Engineer: The target is a DUF1642 domain-containing protein from Streptococcus suis.

Target sequence: AWLDGYEVEQEQLYTVEIPNNGGTLILACINHAIKLVDGNKHLPGKFTKESIEYAGFDWALKWAKPAEVE

Starting nanobody, numbered sequentially: QVQLVESGGGLVRTGGSLRLSCAASGSVSSLNVFKWYRQAPGLQREWIATIINNYNAAYASSVEGRFTGSRENEETVYLYLNNLEPEDTAVYYCEVEDVSDDASYWGQGTQVTVSS

Structure prediction before any mutation:
């Protein structure tokens, strides 16, 4: 969305959910760090691509899906 | 304590194929992810593949379409290297991330050499 009087591009947020044998693996924020965790025990976090890459999860971007920012 | 052992490396000619294996000796939880890396002389270690299961894997662009991973079970994965080129010459490493234990284990590597 554009702000009043200016055009500001919002950073796109993503969730990462990876199907695995009867469940999912997800990226979530645990103790201030992005971690790969059990989707049955945690809710997916919303992260920028840059933060996912910085955390060492660029390989997981294959499973990234846009998360809407309203 | 978990130890990983890579095997299956060797000398192969350009256009050849190899199958690498990575096997854990020890208990790894059923919730784990295997990754493959390689390191050529004088270069930084490069991620090349992540294997979740036989239907879900990710590959670096440098190897996609030529390398294919598969999982035999919770402790063993393979990496099929096809259409090998001299630039694929490297020591290949596997890593397992045990998601339940928040722990990561590495092998000592297996040498792949691709001749002209």
């Amino acid at each position: 969305a554009w702000l009043d009087g200016y055009e500001v591009e919002q950073e796109q947020l993503y969730t990462v959910e990876i199907p695995n044998n009867g469940g999912t693996l997800i990226l979530a924020c645990i103790n201030h760090a992005i971690k790969l965790v059990d989707g049955n025990k945690h809710l997916p976090g919303k992260f920028t691509k840059e933060s996912i890459e910085y955390a060492g999860f660029d390989w997981a971007l294959k499973w990234a899906k846009p998360a809407e920012v309203e | 304590q978990v130890q990983l052992v890579e095997s299956g490396g060797g000398l192969v000619r350009t256009g050849g194929s190899l199958r690498l294996s990575c096997a854990a000796s020890g208990s790894v939880s059923s919730l784990n992810v295997f990754k493959w890396y390689r390191q050529a002389p004088g270069l930084q270690r490069e991620w090349i593949a992540t294997i979740i299961n036989n239907y879900n894997a990710a590959y670096a662009s440098s190897v996609e379409g030529r390398f294919t991973g598969s999982r035999e079970n919770e402790e063993t994965v393979y990496l099929y290297l096809n259409n090998l080129e001299p630039e694929d010459t490297a020591v290949y490493y596997c890593e397992v991330e045990d998601v339940s234990d928040d722990a990561s284990y590495w092998g000592q590597g297996t040498q792949v050499t691709v001749s002209s």

All structures and outcomes here are computed predictions, with no experimental confirmation.

The binder's Ala58, in CDR2, rests against the target's Trp63. Is Ala58Val predicted to impair binding?

Analyst: Yes, predicted binding is impaired, so the starting design remains the parent. Valine reaches the target's Trp59 and Lys62 as well as Trp63, and binder Leu31 gains contact with target Asn20. Despite the added contacts, a branched side chain may fit this spot less comfortably than a methyl group.

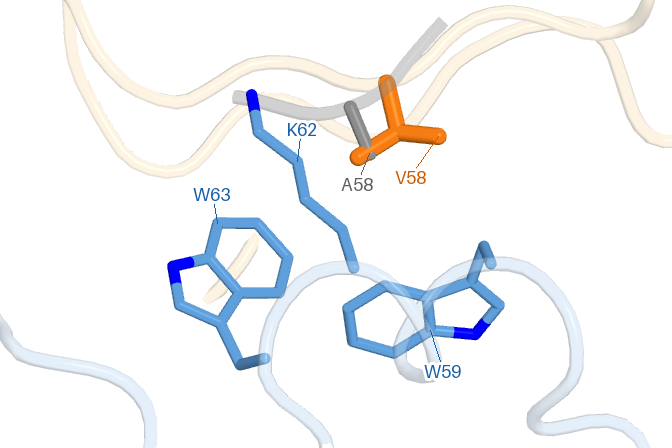
Ala58Val, with the old side chain gray, the new one orange, and target Trp59, Lys62 and Trp63 blue. The close-ups each come from a single predicted structure, whose polar contacts are dashed; the text counts only contacts that most of the models share.

Engineer: The binder's Lys35, in CDR1, lies against target Trp59. Briefly, what does Lys35Ser do to modelled binding?

Analyst: It impairs it. No reliable pose emerges, but serine is probably too short to cover the tryptophan ring as lysine's long hydrocarbon stem can.

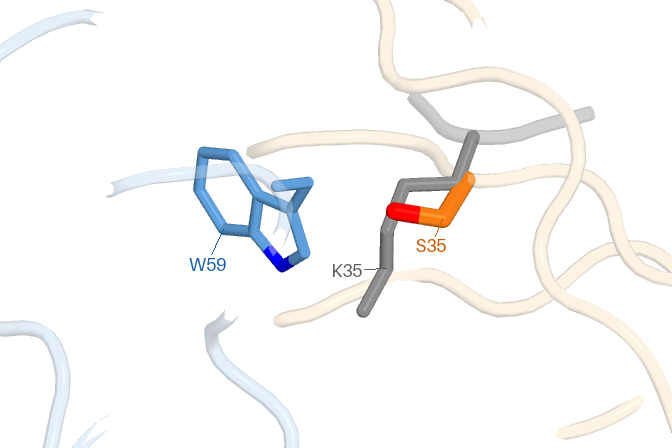
Binder mutation Lys35Ser beside target Trp59.

Engineer: In CDR2, Thr50 contacts target Trp59, while Asn56 touches target Trp63 and hydrogen-bonds to the backbone of target Pro19. With Thr50Arg+Asn56Arg, would predicted binding remain the same?

Analyst: No, it would fall sharply. The mutant cannot be placed with confidence. Long, charged arginines probably crowd the tryptophans, though the blame cannot be divided between them.

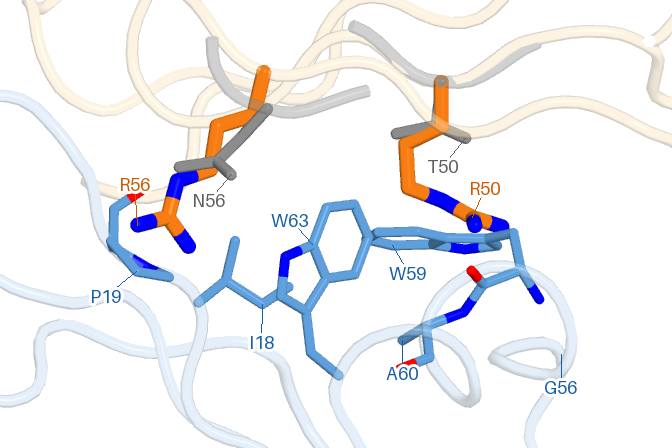
Thr50Arg+Asn56Arg laid onto the parent's pose, with target Ile18, Pro19, Trp59 and Trp63 among the residues drawn.

Engineer: Does Asn56Leu, replacing that same partner of target Pro19 and Trp63, raise, lower or preserve predicted binding?

Analyst: It lowers it, and the pose is uncertain. Leucine is close to asparagine in size, but its side chain cannot hydrogen-bond, which suggests that the amide matters.

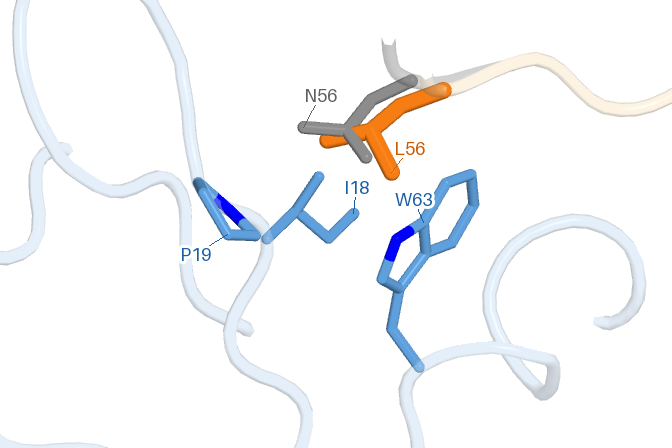
Asn56Leu near target Ile18, Pro19 and Trp63.

Engineer: Is Thr50Asp, at the binder's contact with target Trp59, expected to impair binding?

Analyst: Yes, expected binding is severely impaired. There is no dependable structure to inspect, but burying a negative charge against an aromatic ring is likely to be costly.

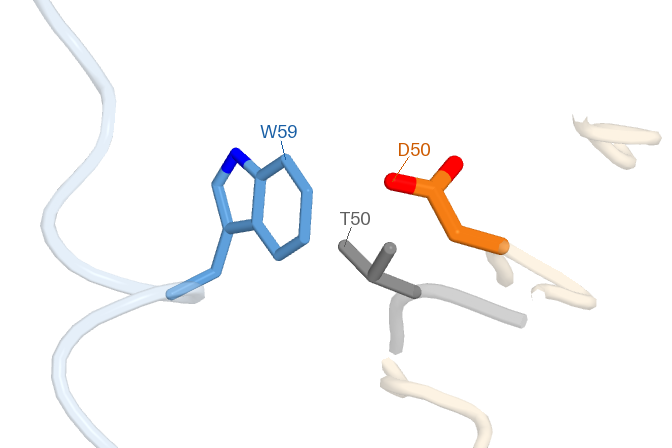
Thr50Asp beside target Trp59.

Engineer: Asn56Phe puts a ring where the amide meets target Pro19 and Trp63. In brief, the prediction?

Analyst: Much weaker computed binding, with no settled pose. Phenylalanine gives up the side-chain hydrogen bond and may also be too bulky for the space.

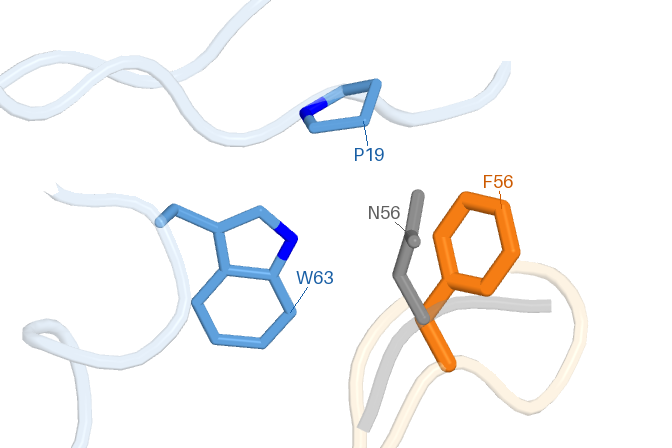
Asn56Phe with target Pro19 and Trp63.

Engineer: The binder's Ile52, in CDR2, nestles among target Ile18, Asn20, Leu25 and Trp63, and its Ala58 also meets Trp63. If Ile52Tyr+Ala58Thr were the only difference from the parent, would modelled binding hold steady?

Analyst: No, it would drop steeply. The binder's placement becomes unreliable. Tyrosine may overfill a largely hydrophobic patch, and threonine branches as valine does at 58, so either could be responsible.

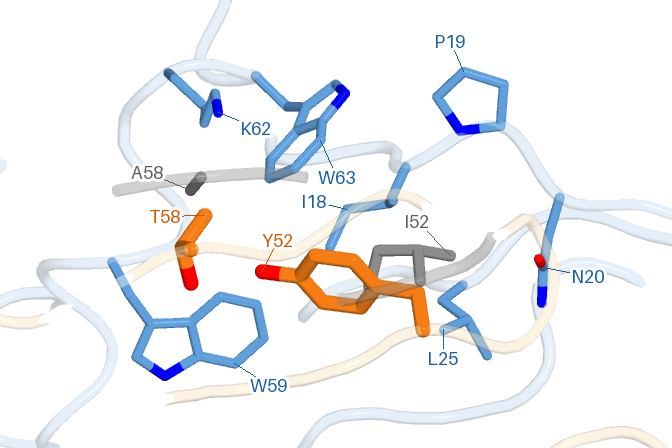
Ile52Tyr+Ala58Thr amid target residues including Ile18, Asn20, Leu25, Trp59 and Trp63.

Engineer: Leu31, in CDR1, leans on target Leu25 and Asp38. Does Leu31Ile raise, lower or preserve predicted binding?

Analyst: It raises it, and this mutant becomes the parent. Isoleucine only grazes those residues, but CDR2 gains contacts: Ile52 meets target Trp59, Asn53 hydrogen-bonds to the backbone of target Pro19, and Asn56 hydrogen-bonds to target Trp63. The benefit may be indirect, with the changed shape letting CDR2 seat better.

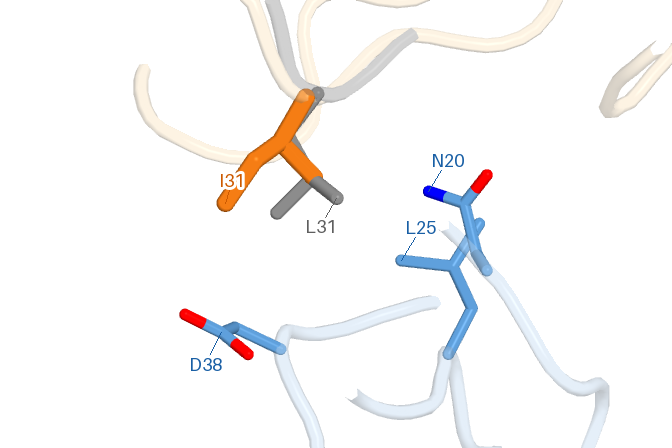
Leu31Ile near target Asn20, Leu25 and Asp38.

Engineer: Val33, in CDR1, brushes target Leu25 and Leu36, and the backbone of Ala57, in CDR2, hydrogen-bonds to target Lys62. Does Val33Tyr+Ala57Ile impair computed binding?

Analyst: Yes, greatly. Tyr33 presses on target Leu36, Ile57 keeps the backbone bond, and binder Asn32 reaches target Leu25. However, binder Ile52 loses target Leu25 and Trp59, and binder Val99 loses target Leu36. The tyrosine may wedge the surfaces apart, although its effect is not isolated.

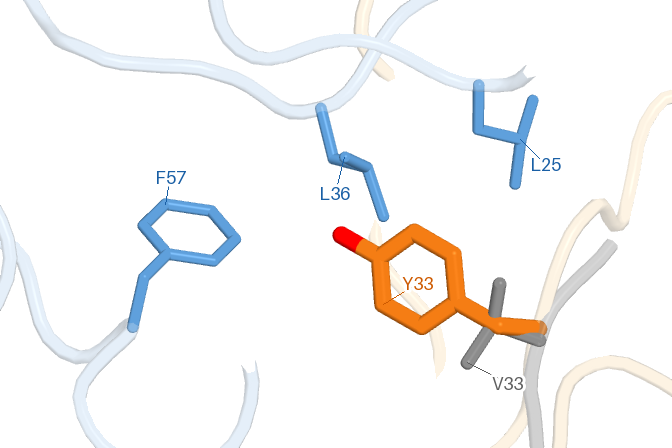
Val33Tyr with target Leu25, Leu36 and Phe57.

Engineer: In this parent, Ile52 contacts target Ile18, Asn20, Leu25 and Trp59. Briefly, Ile52Asn and predicted binding?

Analyst: It impairs it badly, leaving no trustworthy pose. A polar amide is probably a poor substitute for isoleucine among so many nonpolar side chains.

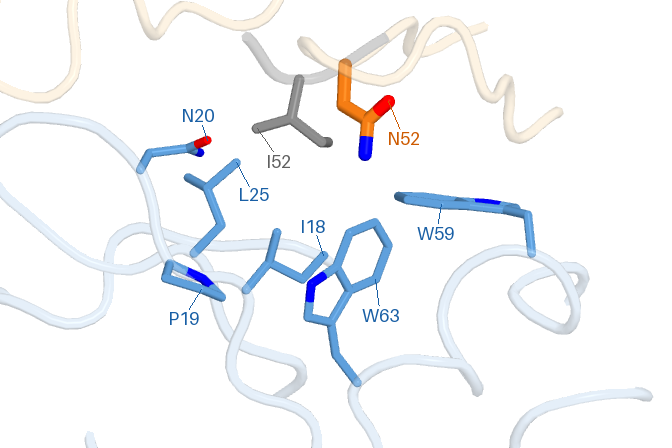
Ile52Asn among target residues including Ile18, Asn20, Leu25 and Trp59.

Engineer: Binder Thr50 sits on target Trp59, and binder Asn53 hydrogen-bonds to the target's Asn20 and Pro19 backbone. Would expected binding stay the same with Thr50Ser+Asn53Ile?

Analyst: No, it would decrease greatly, and the arrangement of the complex is unclear. Isoleucine cannot make asparagine's side-chain hydrogen bonds, and serine lacks threonine's methyl group. Both losses may contribute.

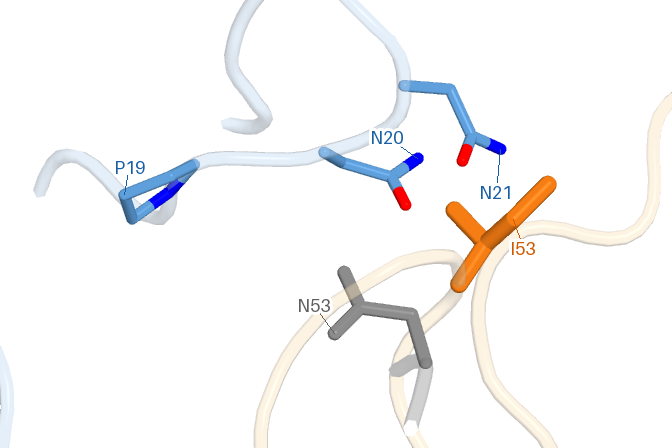
Asn53Ile, with the mutant laid onto the parent's pose, beside target Pro19, Asn20 and Asn21.

Engineer: Tyr55, in CDR2, has no consistent contact with the target. Does Tyr55Asp raise, lower or preserve modelled binding?

Analyst: It raises it, so Tyr55Asp joins Leu31Ile in the parent. Aspartate makes no lasting contact either, so the contacts do not explain the gain.

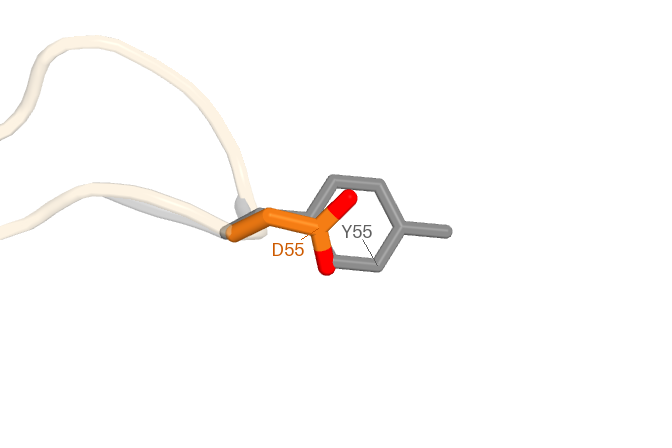
Tyr55Asp, with no target residue close enough to draw.

Engineer: The binder's Lys35 now only skims target Trp59, while Asp102, in CDR3, forms a salt bridge with the target's own Lys35. Is the binder mutant Lys35Ala+Asp102Glu predicted to bind less well?

Analyst: Yes, far less well, and it has no convincing pose. Shortening the binder's lysine is a plausible cause, given Lys35Ser, but this pair alone cannot separate the mutations.

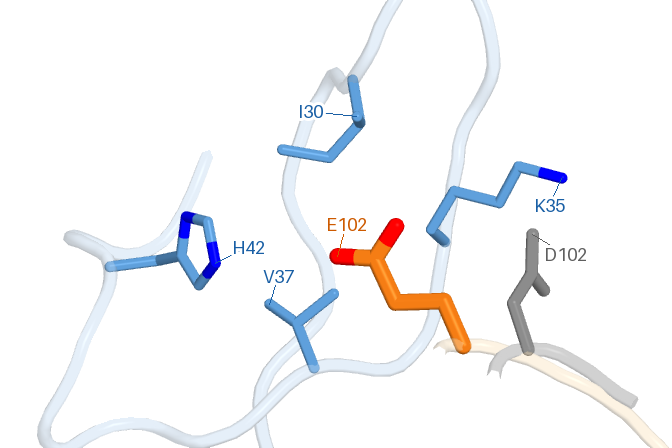
Asp102Glu with target Ile30, Lys35, Val37 and His42.

Engineer: What is the short answer for Thr50Ser alone, at the contact with target Trp59?

Analyst: It impairs predicted binding. Serine still touches Trp59, but contacts shift nearby. Binder Asn32 meets target Leu25 and hydrogen-bonds to the backbone of target Leu36, and binder Val33 reaches Trp59. Meanwhile binder Ile31 and Val99 lose target Asp38 and Leu36, respectively. Threonine's methyl group may help hold the surfaces in register.

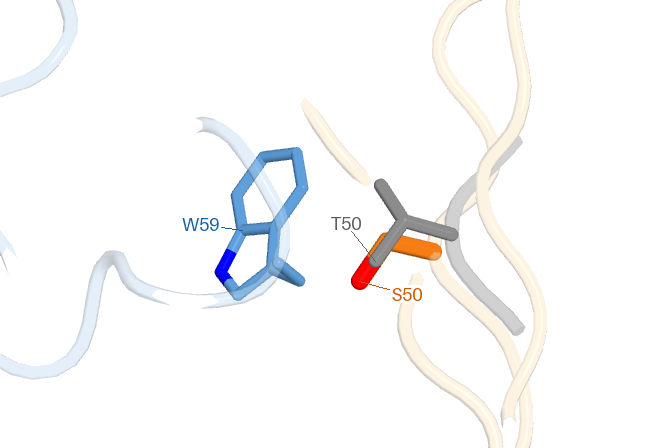
Thr50Ser beside target Trp59.

Engineer: Binder Ala57 bonds through its backbone to target Lys62, and Glu97, in CDR3, lightly touches target Leu36. If Ala57Thr+Glu97Phe were the only change, would computed binding remain the same?

Analyst: No, it would increase, and both mutations pass into the parent. Thr57 retains the backbone bond and Phe97 settles against target Leu36, although binder Val99 loses that leucine and binder Ile31 loses target Asp38. A nonpolar ring plausibly suits leucine better than a carboxylate does, but neither mutation can be credited separately.

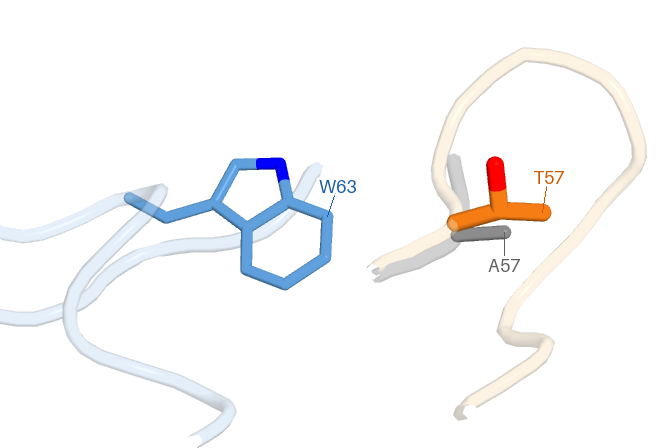
Ala57Thr near target Trp63.

Engineer: Binder Asn56 now lies against target Ile18 and Trp63, hydrogen-bonding to that tryptophan and to the target's Pro19 backbone. Does Asn56Gly raise, lower or preserve predicted binding?

Analyst: It lowers it sharply. Glycine scarcely reaches Trp63, binder Ile52 loses target Leu25, and binder Asn53 loses its hydrogen bond to target Asn20. The asparagine seems to anchor the surrounding loop as well as making its own contacts.

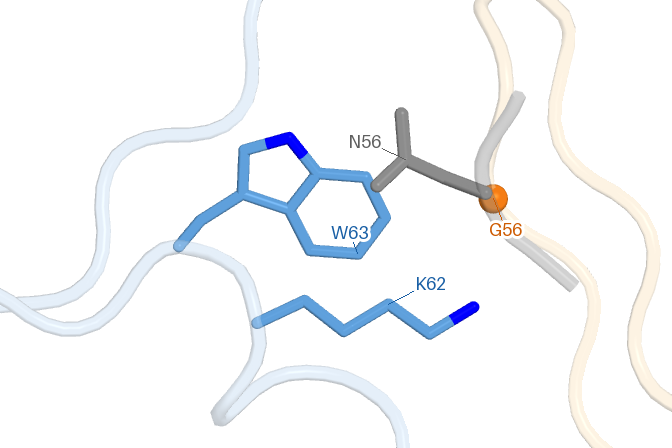
Asn56Gly, with the parent laid onto the new pose, near target Lys62 and Trp63.

Engineer: In this parent, with those same contacts to target Ile18, Pro19 and Trp63, does Asn56Leu impair modelled binding?

Analyst: Yes, severely, and no clear pose is found. The penalty is larger than in the starting design, perhaps because leucine now also forfeits the hydrogen bond to Trp63.

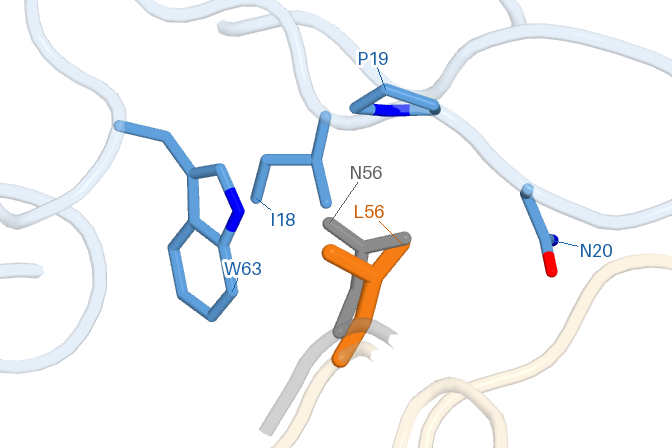
Asn56Leu with target Ile18, Pro19, Asn20 and Trp63.

Engineer: Binder Asp102 pairs with target Lys35. Briefly, Asp102Glu alone and predicted binding?

Analyst: Essentially no effect, and the parent keeps aspartate. Glutamate preserves the salt bridge, probably because the flexible lysine accommodates its extra length. That points toward Lys35Ala as the trouble in the earlier pair, though the parent differs.

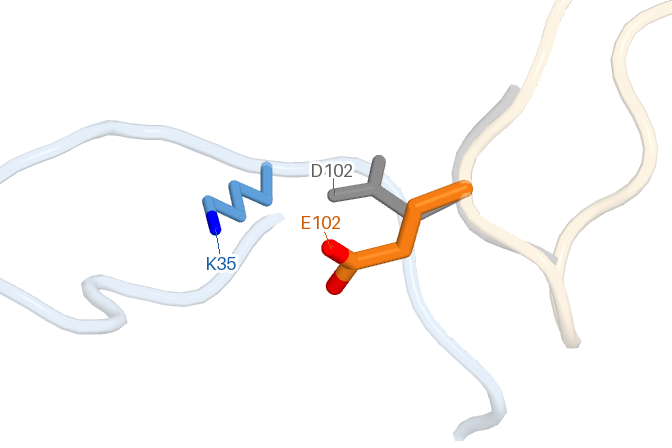
Asp102Glu beside target Lys35.

Engineer: Which design comes out best overall?

Analyst: The one carrying Leu31Ile+Tyr55Asp+Ala57Thr+Glu97Phe. Its predicted binding is far better than the starting design's, and its interface is modelled with confidence.

Final sequence: QVQLVESGGGLVRTGGSLRLSCAASGSVSSINVFKWYRQAPGLQREWIATIINNDNTAYASSVEGRFTGSRENEETVYLYLNNLEPEDTAVYYCEVFDVSDDASYWGQGTQVTVSS

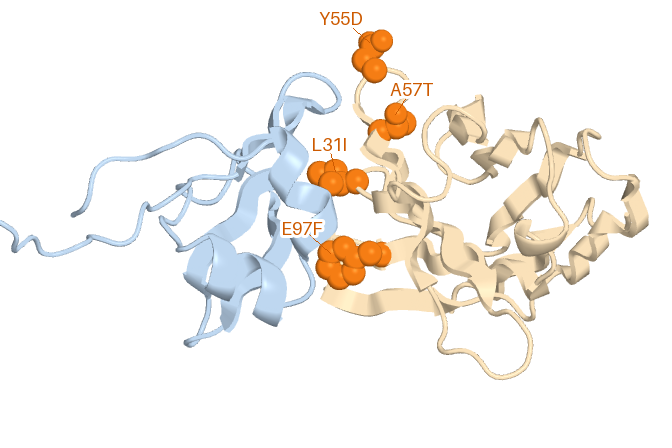
The whole final complex, with the target pale blue, the binder pale orange and the side chains that differ from the start as orange spheres.

Engineer: What does this target want from a binder?

Analyst: The predictions favor a closely fitted CDR2 across the target's Trp59, Trp63 and the strand from Ile18 to Asn20. On the binder, that means threonine at 50, joining framework Trp47 against target Trp59, hydrophobic isoleucine at 52, and small alanine at 58. Asparagines at 53 and 56 supply hydrogen bonds to the target's Pro19 backbone. The case for Asn56 is especially strong, since leucine, phenylalanine and glycine each weaken predicted binding. Position 57 bonds to target Lys62 through its backbone and keeps that bond with every side chain tried.

In CDR3, the favored design sets nonpolar Phe97 against target Leu36 and Val99 against target Leu25 and Val37, with either acidic residue at 102 serving for target Lys35. Elsewhere on the binder, the predictions prefer isoleucine at 31 and aspartate at 55, despite little or no direct contact.

They disfavor shortening the binder's Lys35, charging or trimming position 50, making 52 polar, and enlarging 58. Bulky residues at 33 and 52 and isoleucine at 53 are also suspect, though they appear only in paired mutations.